Biochemist: The target is Immunity protein 10 of a polymorphic toxin system from Burkholderia, and its site poses a mixed problem: greasy strand residues lie beside acidic loops. A binder must cover the first without burying the second unpaired. The binder here is a 66-residue minibinder. Nothing has been tested at the bench: the structures and every effect on binding are a model's predictions.
Target sequence: MDFRFFADVATYTVDDGIHVVGFADRDPPISYVILQRGVEDDEQDQALGHDTYYMEVCENGVAGYGGVESVSWRGEMLNIELAPDAAWAEGLGLVTIVVRATDGLEQVKQGLAAIFSGTPTRLRVD
Starting binder: RFRHLSGLLSGYLELGLIPYLFNEESKQRIVDNFTDNYSPELREEFEEELEELIEEYIEEYERRRQ

In silico complex, binder last:
Amino acid sequence: MDFRFFADVATYTVDDGIHVVGFADRDPPISYVILQRGVEDDEQDQALGHDTYYMEVCENGVAGYGGVESVSWRGEMLNIELAPDAAWAEGLGLVTIVVRATDGLEQVKQGLAAIFSGTPTRLRVD
Amino acid sequence: RFRHLSGLLSGYLELGLIPYLFNEESKQRIVDNFTDNYSPELREEFEEELEELIEEYIEEYERRRQ
């Protein structure tokens, strides 16, 4: 199953030791993706299995930890491939974000690199 | 304590999603997403923190609209 939207909003923040990257189609948003990861893992996160990245995809209500096979940003096209065995994704295999936002994209790309650093996820960002 | 919750709500604020937090179904989804493997005591703590943080983020959202 594939999901695709145009993102007029793209943000990266670090809040309370968490890298947070978000994409949304407009204001008010209908479609969005949020990705986040702790700057450092703490004992509670490790005990709960939350010592990796978290992804939330809007209207499907699917969200979970891990399960991203690849992230590829080429031009305006950001493709996020989900593992077939990522149960939280409920059959969602590909999220395509057409990034129309123009402000702060270098920081957003840095946020993606931070979120997936040290993970098996294949990251390719132009 | 629940840093991933703080991160999520920060993302909601930046994306304009705070109004979703008025919806009880959306709040329950957040609880379910984060507390699947929590003890009952830890889940109760999470739910209390969620309500407290929602109030803070709604205030910030409204302040930004000024």
């Amino acid at each position: 199953m594939d999901f695709r939207f145009f993102a007029d909003v793209a943000t990266y923040t670090v809040d309370d030791g968490i890298h947070v990257v978000g994409f949304a189609d407009r204001d008010p948003p209908i479609s969005y993706v949020i990705l986040q990861r702790g700057v450092e893992d703490d004992e509670q996160d490790q005990a709960l299995g939350h010592d990796t990245y978290y992804m939330e995809v809007c209207e499907n209500g699917v969200a979970g930890y891990g399960g991203v096979e690849s992230v590829s940003w080429r031009g305006e096209m950001l493709n996020i491939e989900l593992a077939p065995d990522a149960a939280w994704a409920e059959g969602l295999g590909l999220v395509t974000i057409v990034v129309r936002a123009t402000d702060g994209l270098e920081q957003v790309k840095q946020g993606l690199a931070a979120i997936f650093s040290g993970t098996p996820t294949r990251l390719r960002v132009d | 304590r629940f840093r991933h919750l703080s991160g999520l709500l920060s993302g909601y604020l930046e994306l304009g999603l705070i109004p979703y937090l008025f919806n009880e179904e959306s709040k329950q989804r957040i609880v379910d997403n984060f507390t699947d493997n929590y003890s009952p005591e830890l889940r109760e703590e999470f739910e209390e923190e969620l309500e407290e943080l929602i109030e803070e983020y709604i205030e910030e959202y409204e302040r930004r609209r000024q």
How does the starting binder meet that surface?

Structural biologist: Mostly through its first helix. L15 sits among the target's V9, G22, F23, A24 and I34, while Y12 rests on I34 and hydrogen-bonds to Y32 and E56. Nearer the start of the chain, R3 pairs with the acidic D42 and D45. L17 and Y20, on helix 2, cover P29 and Y32, and F34, on helix 3, lies against Y54 and Y65. This design is the first incumbent.

Biochemist: Take F2I, in the leading loop, with Y12F, in helix 1. Does that variant bind the target more tightly or more loosely than the incumbent?

Structural biologist: More loosely, by prediction, so the incumbent stays. F12 still covers I34 and now Y32, but the hydrogen bonds to Y32 and E56 are gone. Phenylalanine has no hydroxyl, which may leave those polar groups unsatisfied. Residue 2 only grazes the target either way, near Q44 before and H50 after. R3 and N37 also lose bonds to the target's backbone, and the two substitutions aren't separated.

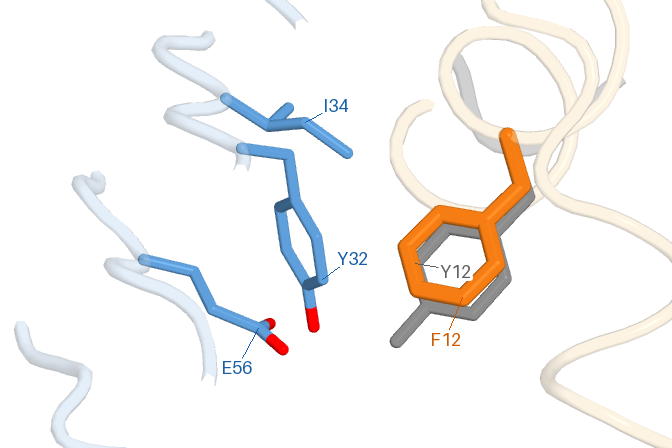
Close-up of Y12F near the target's Y32, I34 and E56, with the old side chain in gray, the new one in orange and target residues in blue. In every panel, a dashed line is a polar contact in that particular model; the description keeps to bonds found in a majority of the models.

Biochemist: If we introduced Y20F in helix 2 and F34Y in helix 3, removing one hydroxyl and adding another, should we expect the binder to improve?

Structural biologist: No, a decline is predicted, and the starting design remains the incumbent. Y20 hydrogen-bonds to the backbone of the target's P29; F20 cannot, though it keeps Y32 and reaches E59. Y34 gains a hydrogen bond to Q36 but gives up Y65. The lost P29 bond may matter, yet L15 also slips off V9, and nothing here tells the two substitutions apart.

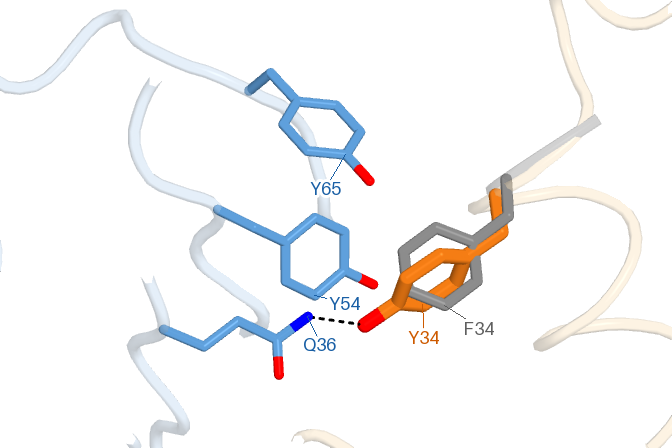
Close-up of F34Y with the target's Q36, Y54 and Y65.

Biochemist: How should a variant with Y12F and L15F, both in helix 1, be ranked against the incumbent?

Structural biologist: Far below it, in the model's ranking, so neither substitution is kept. The model doesn't settle on a reliable placement for this variant, so its new contacts can't be read. What is at stake is clear from the incumbent: Y12's hydrogen bonds to Y32 and E56, and L15's place among V9, G22, F23, A24 and I34. A larger ring at 15 may not fit there, but the pair leaves that open.

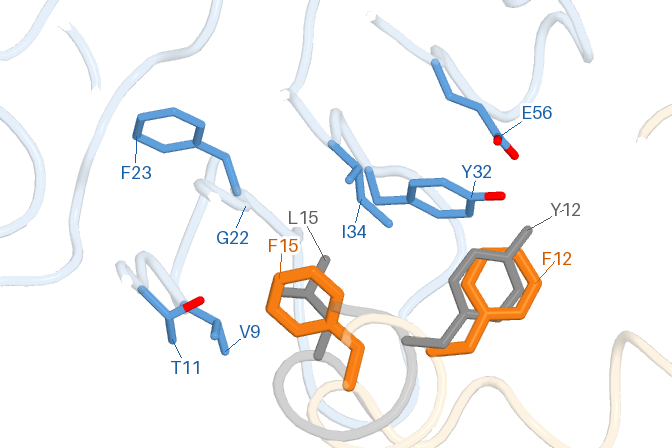
Close-up of L15F and Y12F with the target's V9, T11, G22, F23, Y32, I34 and E56.

Biochemist: Does E14I in helix 1, together with L17F at helix 2, leave binding unchanged?

Structural biologist: No, predicted binding goes down, and the incumbent holds. The direct contacts barely change: residue 14 stays on the target's T11 and T13, and residue 17 on P29 and Y32. The losses are next door, where L15 leaves V9 and F23 and Y20 drops its bond to the backbone of P29. The bulkier F17 could be pushing its neighbors aside, although E14I came with it.

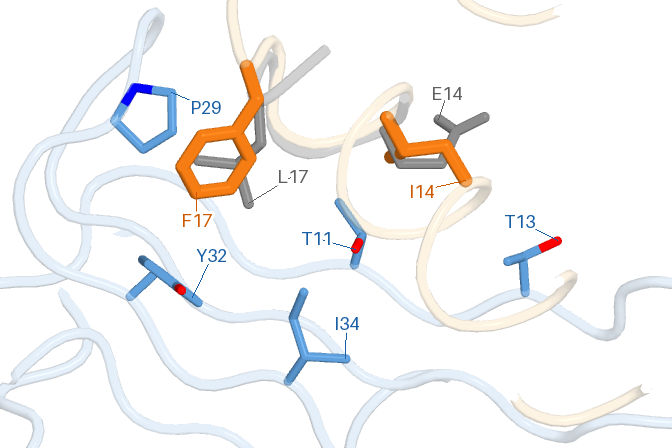
Close-up of L17F and E14I with the target's T11, T13, P29, Y32 and I34.

Biochemist: Now a shift of charge: R3N in helix 1 and Y57R in helix 4. Would that variant outcompete the incumbent for the target?

Structural biologist: Plausibly not; the two look evenly matched in the predictions, and the incumbent is retained. N3 keeps only I18, losing the salt bridge with D42 and D45 and the bonds to the backbone of G17 and E40. R57 forms a new salt bridge with the target's D15. That might compensate, or R3's charge pairs might add little overall; this variant can't say which.

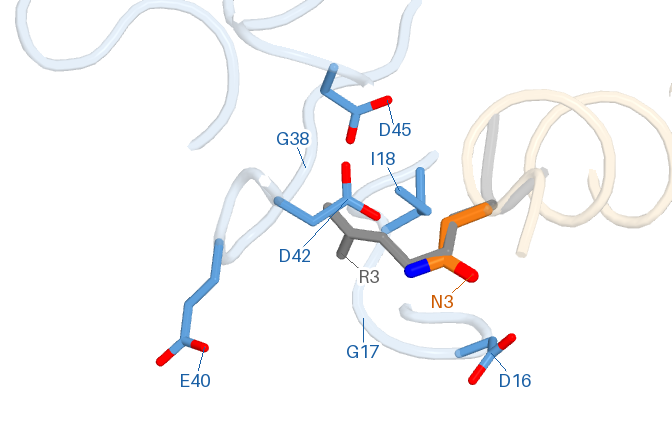
Close-up of R3N with the target's D16, G17, I18, G38, E40, D42 and D45.

Biochemist: Next, H4L and L15F, both in helix 1. More tightly or more loosely than the incumbent?

Structural biologist: Much more loosely, the model predicts, so the starting design stays in place. L4 keeps I18 and adds Y65, but loses the bonds to Q36 and to the backbone of H50. F15 still touches V9, G22, A24 and I34, trading F23 for T11. Nearby, R3 loses I18 and D45, and L8 comes off I34. Exchanging a polar histidine for a greasy side chain may hurt, as may the larger ring, but the two aren't isolated.

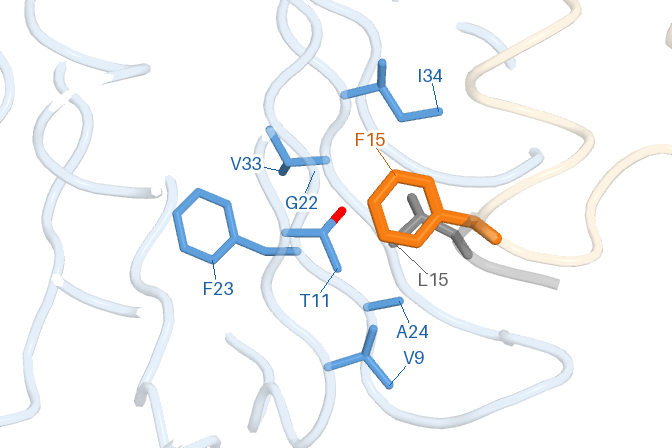
Close-up of L15F with the target's V9, T11, G22, F23, A24, V33 and I34.

Biochemist: If we introduced L8N, a polar side chain in helix 1, and Y61W, far along helix 4, should we expect an improvement?

Structural biologist: Yes, improvement is predicted, and this variant becomes the incumbent. L8 lies on I34 and its backbone bonds to Q36; N8 gives up both and hydrogen-bonds to the target's E56 instead. A polar side chain may simply suit that acidic neighbor better. Residue 61 has no steady contact before or after. R29 also gains a salt bridge with E59, and Y57 a bond to D15. The credit belongs to the pair.

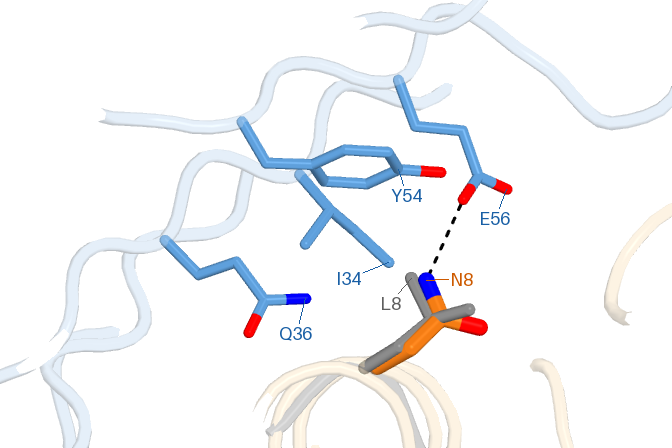
Close-up of L8N with the target's I34, Q36, Y54 and E56.

Biochemist: With N8 and W61 in place, how should H4M, in helix 1, plus G16M, in the loop after it, be ranked?

Structural biologist: Far below the incumbent, by prediction, so both are dropped. In the incumbent, H4's side chain hydrogen-bonds to D45 and to the backbone of H50, while its backbone bonds to Q36. G16 merely brushes P29. The variant has no dependable modelled placement, so its own contacts explain nothing. Methionine can't replace histidine's side-chain hydrogen bonds, which may be part of the cost, but G16M could be responsible too.

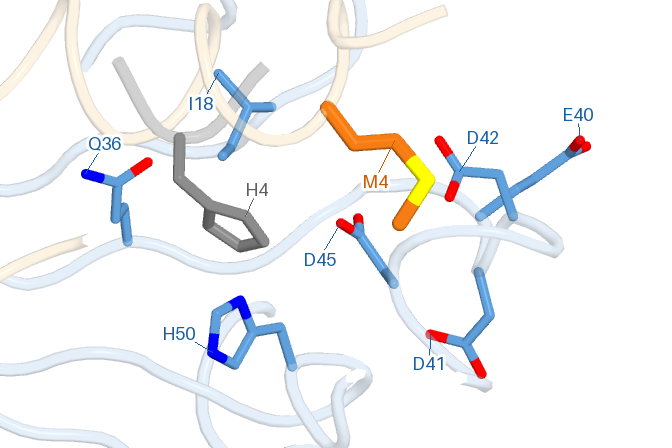
Close-up of H4M, laid onto the earlier design's pose, with the target's I18, Q36, E40, D41, D42, D45 and H50.

Biochemist: Here is a substitution on its own: L17W in helix 2. Does it leave binding unchanged?

Structural biologist: No, predicted binding goes down sharply, and the incumbent keeps L17. W17 actually touches more of the target, adding I30 and C58 to P29 and Y32. Meanwhile Y20 loses its bond to the backbone of P29 and its contact with E59, and H4 loses its bond to the backbone of H50. The likely cause is size: the large indole seems to gain surface at its neighbors' expense.

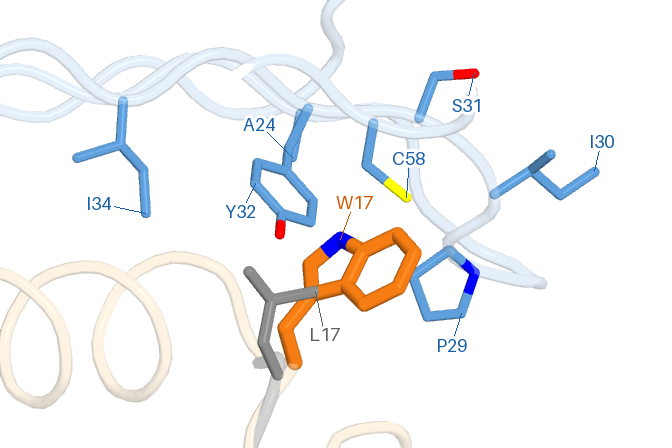
Close-up of L17W with the target's A24, P29, I30, S31, Y32, I34 and C58.

Biochemist: Would a variant carrying only R3H outcompete the incumbent?

Structural biologist: Plausibly not; the model sees them as evenly matched, so the incumbent stands. H3 loses the salt bridge with D42 and D45 and the bonds to the backbone of G17 and E40, keeping just light touches on D16, I18, Q36 and D42. Such a loss with no predicted penalty isn't explained by the contacts. Perhaps those charge pairs repay little more than the cost of stripping away their water, which would also fit R3N.

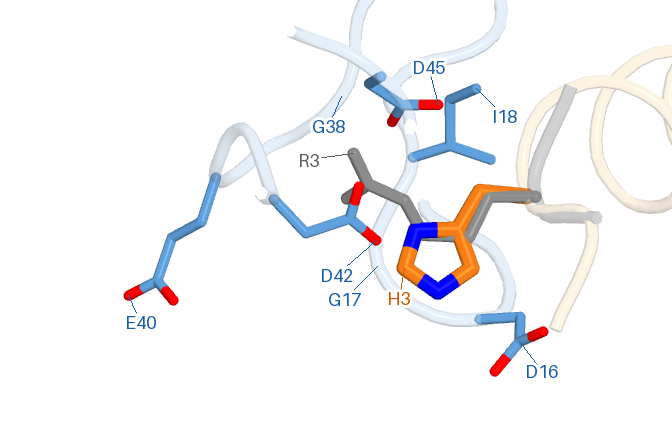
Close-up of R3H with the target's D16, G17, I18, G38, E40, D42 and D45.

Biochemist: And N37K, in the loop between helices 3 and 4: tighter or looser?

Structural biologist: Neither; it is predicted to bind about as well, and N37 stays. N37 hydrogen-bonds to the backbone of the target's L48, whereas K37 lays its chain against L48 instead. One modest contact probably stands in for another.

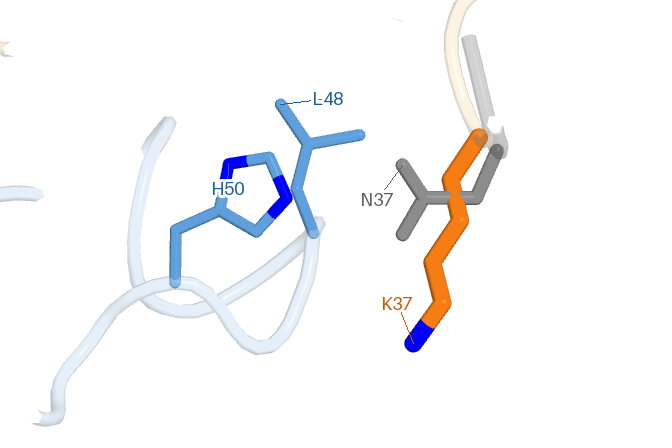
Close-up of N37K with the target's L48 and H50.

Biochemist: If we introduced S26H and F34I, both in helix 3, should we expect the binder to improve?

Structural biologist: No, no meaningful change is predicted, and the incumbent is kept. H26 bonds to Y32 where S26 bonds to E59. I34 stays on Y54, and its backbone gains a bond to Y65. Elsewhere R1 pairs with D16, but H4 loses the backbone of H50 and Y20 leaves E59. Gains and losses may cancel, and either substitution could be masking the other.

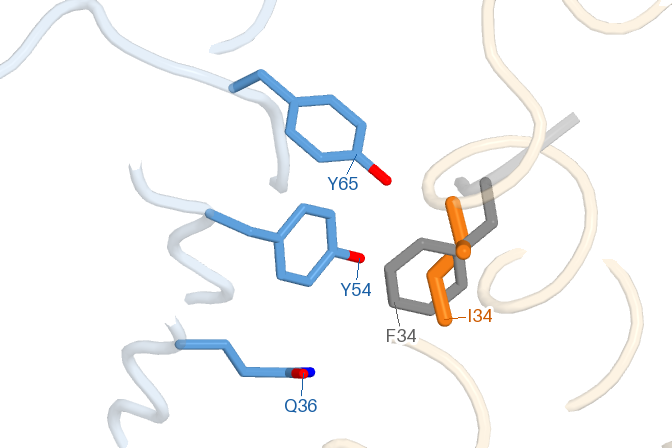
Close-up of F34I with the target's Q36, Y54 and Y65.

Biochemist: Then F34L by itself, at the same helix 3 position. How does it rank against the incumbent?

Structural biologist: Above it, by prediction, so L34 is carried forward in a new incumbent. L34 still covers Y54, and its backbone bonds to Y65. N33 now reaches Y54, H4 leans on Q36, and the backbone of D36 bonds to H50, though H4 loses the backbone of H50. A smaller side chain may let this stretch settle better. The Y65 bond can't be the whole reason, since I34 forms it too.

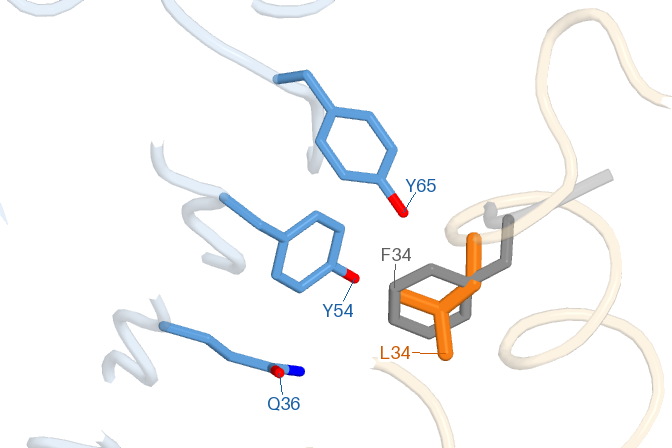
Close-up of F34L with the target's Q36, Y54 and Y65.

Biochemist: Does F2I with L15M, which keeps residue 15 greasy but makes it unbranched, leave binding unchanged?

Structural biologist: No, predicted binding goes down a great deal, and the incumbent remains. M15 keeps G22, F23, A24 and I34 and gains Y32, but loses V9. Methionine's slender, flexible chain may fill the space less well than leucine. Residue 2 goes from a faint touch on Q44 to no steady contact, so it looks the less likely culprit, though it isn't excluded.

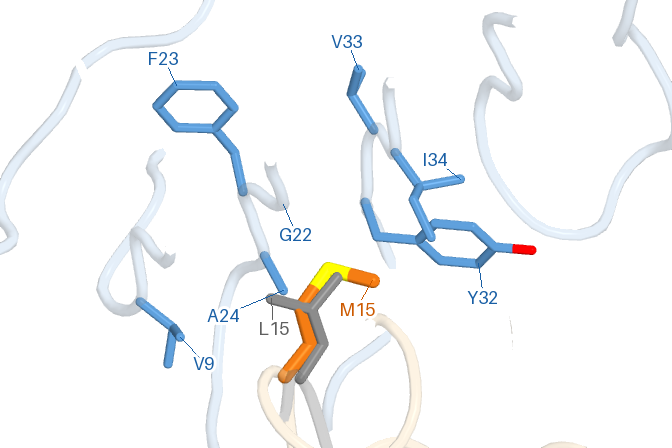
Close-up of L15M with the target's V9, G22, F23, A24, Y32, V33 and I34.

Biochemist: L15F has only appeared in company so far. Alone, would it outcompete the incumbent?

Structural biologist: No, plausibly it would lose, and by a wide predicted margin; L15 is retained. F15 keeps all five of leucine's neighbors and adds P29. Around it, Y12 loses its bond to Y32, S6 its bond to D16, and E14 its contact with T11. The ring is probably too bulky for its surroundings. This variant does isolate the substitution, so L15F is costly by itself in the predictions.

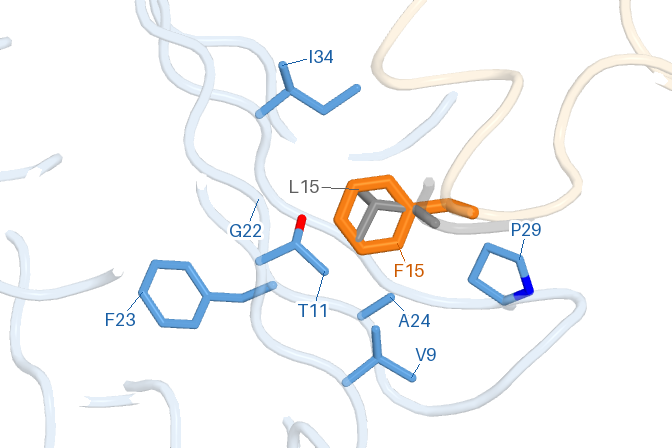
Close-up of L15F with the target's V9, T11, G22, F23, A24, P29 and I34.

Biochemist: Back to helix 3, with L34W alone. Tighter or looser?

Structural biologist: Much looser, by prediction, so L34 stays. W34 still lies on Y54, but the backbone bond to Y65 disappears. H4 also loses its backbone bond to Q36 and its contact with Y65. Tryptophan's bulk probably disturbs how this region sits.

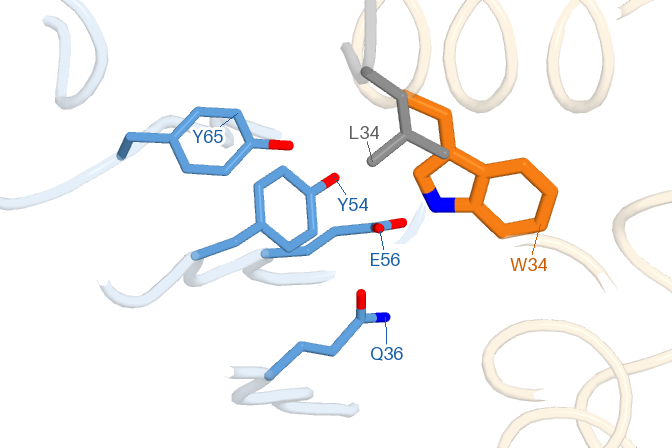
Close-up of L34W with the target's Q36, Y54, E56 and Y65.

Biochemist: If we introduced Y12V alone in helix 1, should we expect an improvement?

Structural biologist: No, a decline is predicted, and the incumbent keeps Y12. The hydrogen bonds to Y32 and E56 vanish, and V12 only skims I34. Valine is smaller and its side chain can't hydrogen-bond, so it likely gives up both halves of tyrosine's role.

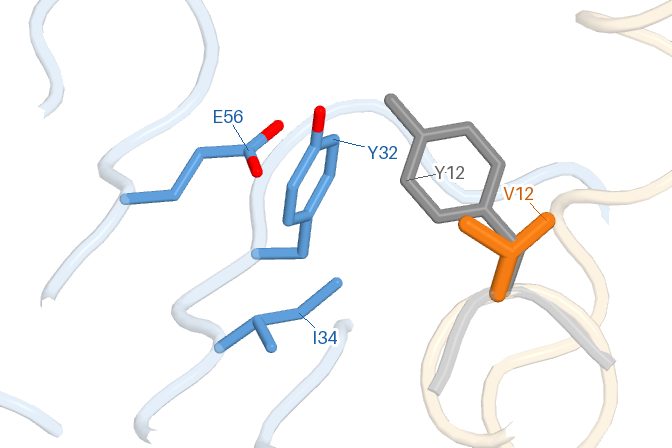
Close-up of Y12V with the target's Y32, I34 and E56.

Biochemist: How should G11A, in helix 1, with L50Q, in helix 4, be ranked?

Structural biologist: Above the incumbent, by prediction, so both are carried forward. G11 scarcely meets V20 and I34, while A11 rests on I34. The added methyl may supply a little greasy contact. Residue 50 has no steady contact with the target in either form. Some neighboring contacts are lost, such as E14 on T13 and N33 on Y54, and the two substitutions aren't separated.

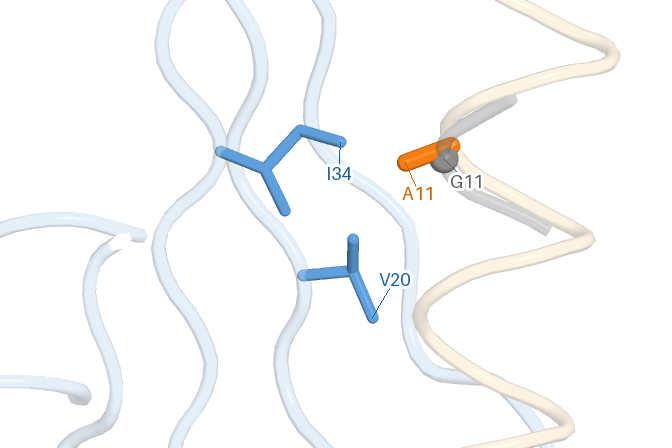
Close-up of G11A with the target's V20 and I34.

Biochemist: Which design, then, stands best overall?

Structural biologist: That latest variant, which carries L8N, G11A, F34L, L50Q and Y61W. It is predicted to bind far better than the starting design, with a confidently modelled interface.
Final binder: RFRHLSGNLSAYLELGLIPYLFNEESKQRIVDNLTDNYSPELREEFEEEQEELIEEYIEEWERRRQ

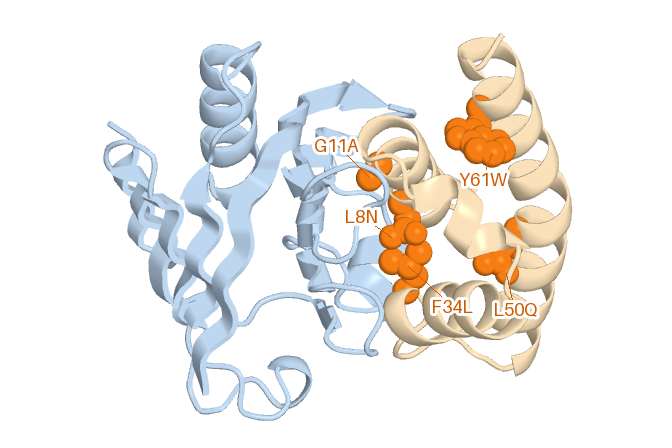
The whole final complex, with the target in pale blue, the binder in pale orange and the side chains that differ from the start as orange spheres.

Biochemist: What does this target want from a binder?

Structural biologist: The predictions favor a first helix with leucine at 15, set among V9, G22, F23, A24 and I34. Phenylalanine is costly there even alone, and methionine fares badly alongside F2I. Position 12 wants tyrosine, which both covers I34 and bonds to Y32 and E56; valine alone falls short, and phenylalanine does so in company. Asparagine at 8, facing E56, and alanine at 11, against I34, are favored, each with the doubt that a helix 4 substitution came along.

Biochemist: And beyond that helix?

Structural biologist: Leucine suits 17, beside P29 and Y32, and 34, against Y54. Tryptophan is heavily penalized at both, so avoid forcing in bulk, even where it adds contacts. Keeping H4 and Y20 looks prudent, though their replacements were only modelled with other changes. R3 and N37 seem more forgiving: losing R3's salt bridges or N37's hydrogen bond brings no clear predicted penalty. Fit among neighbors seems to count for more than the number of contacts.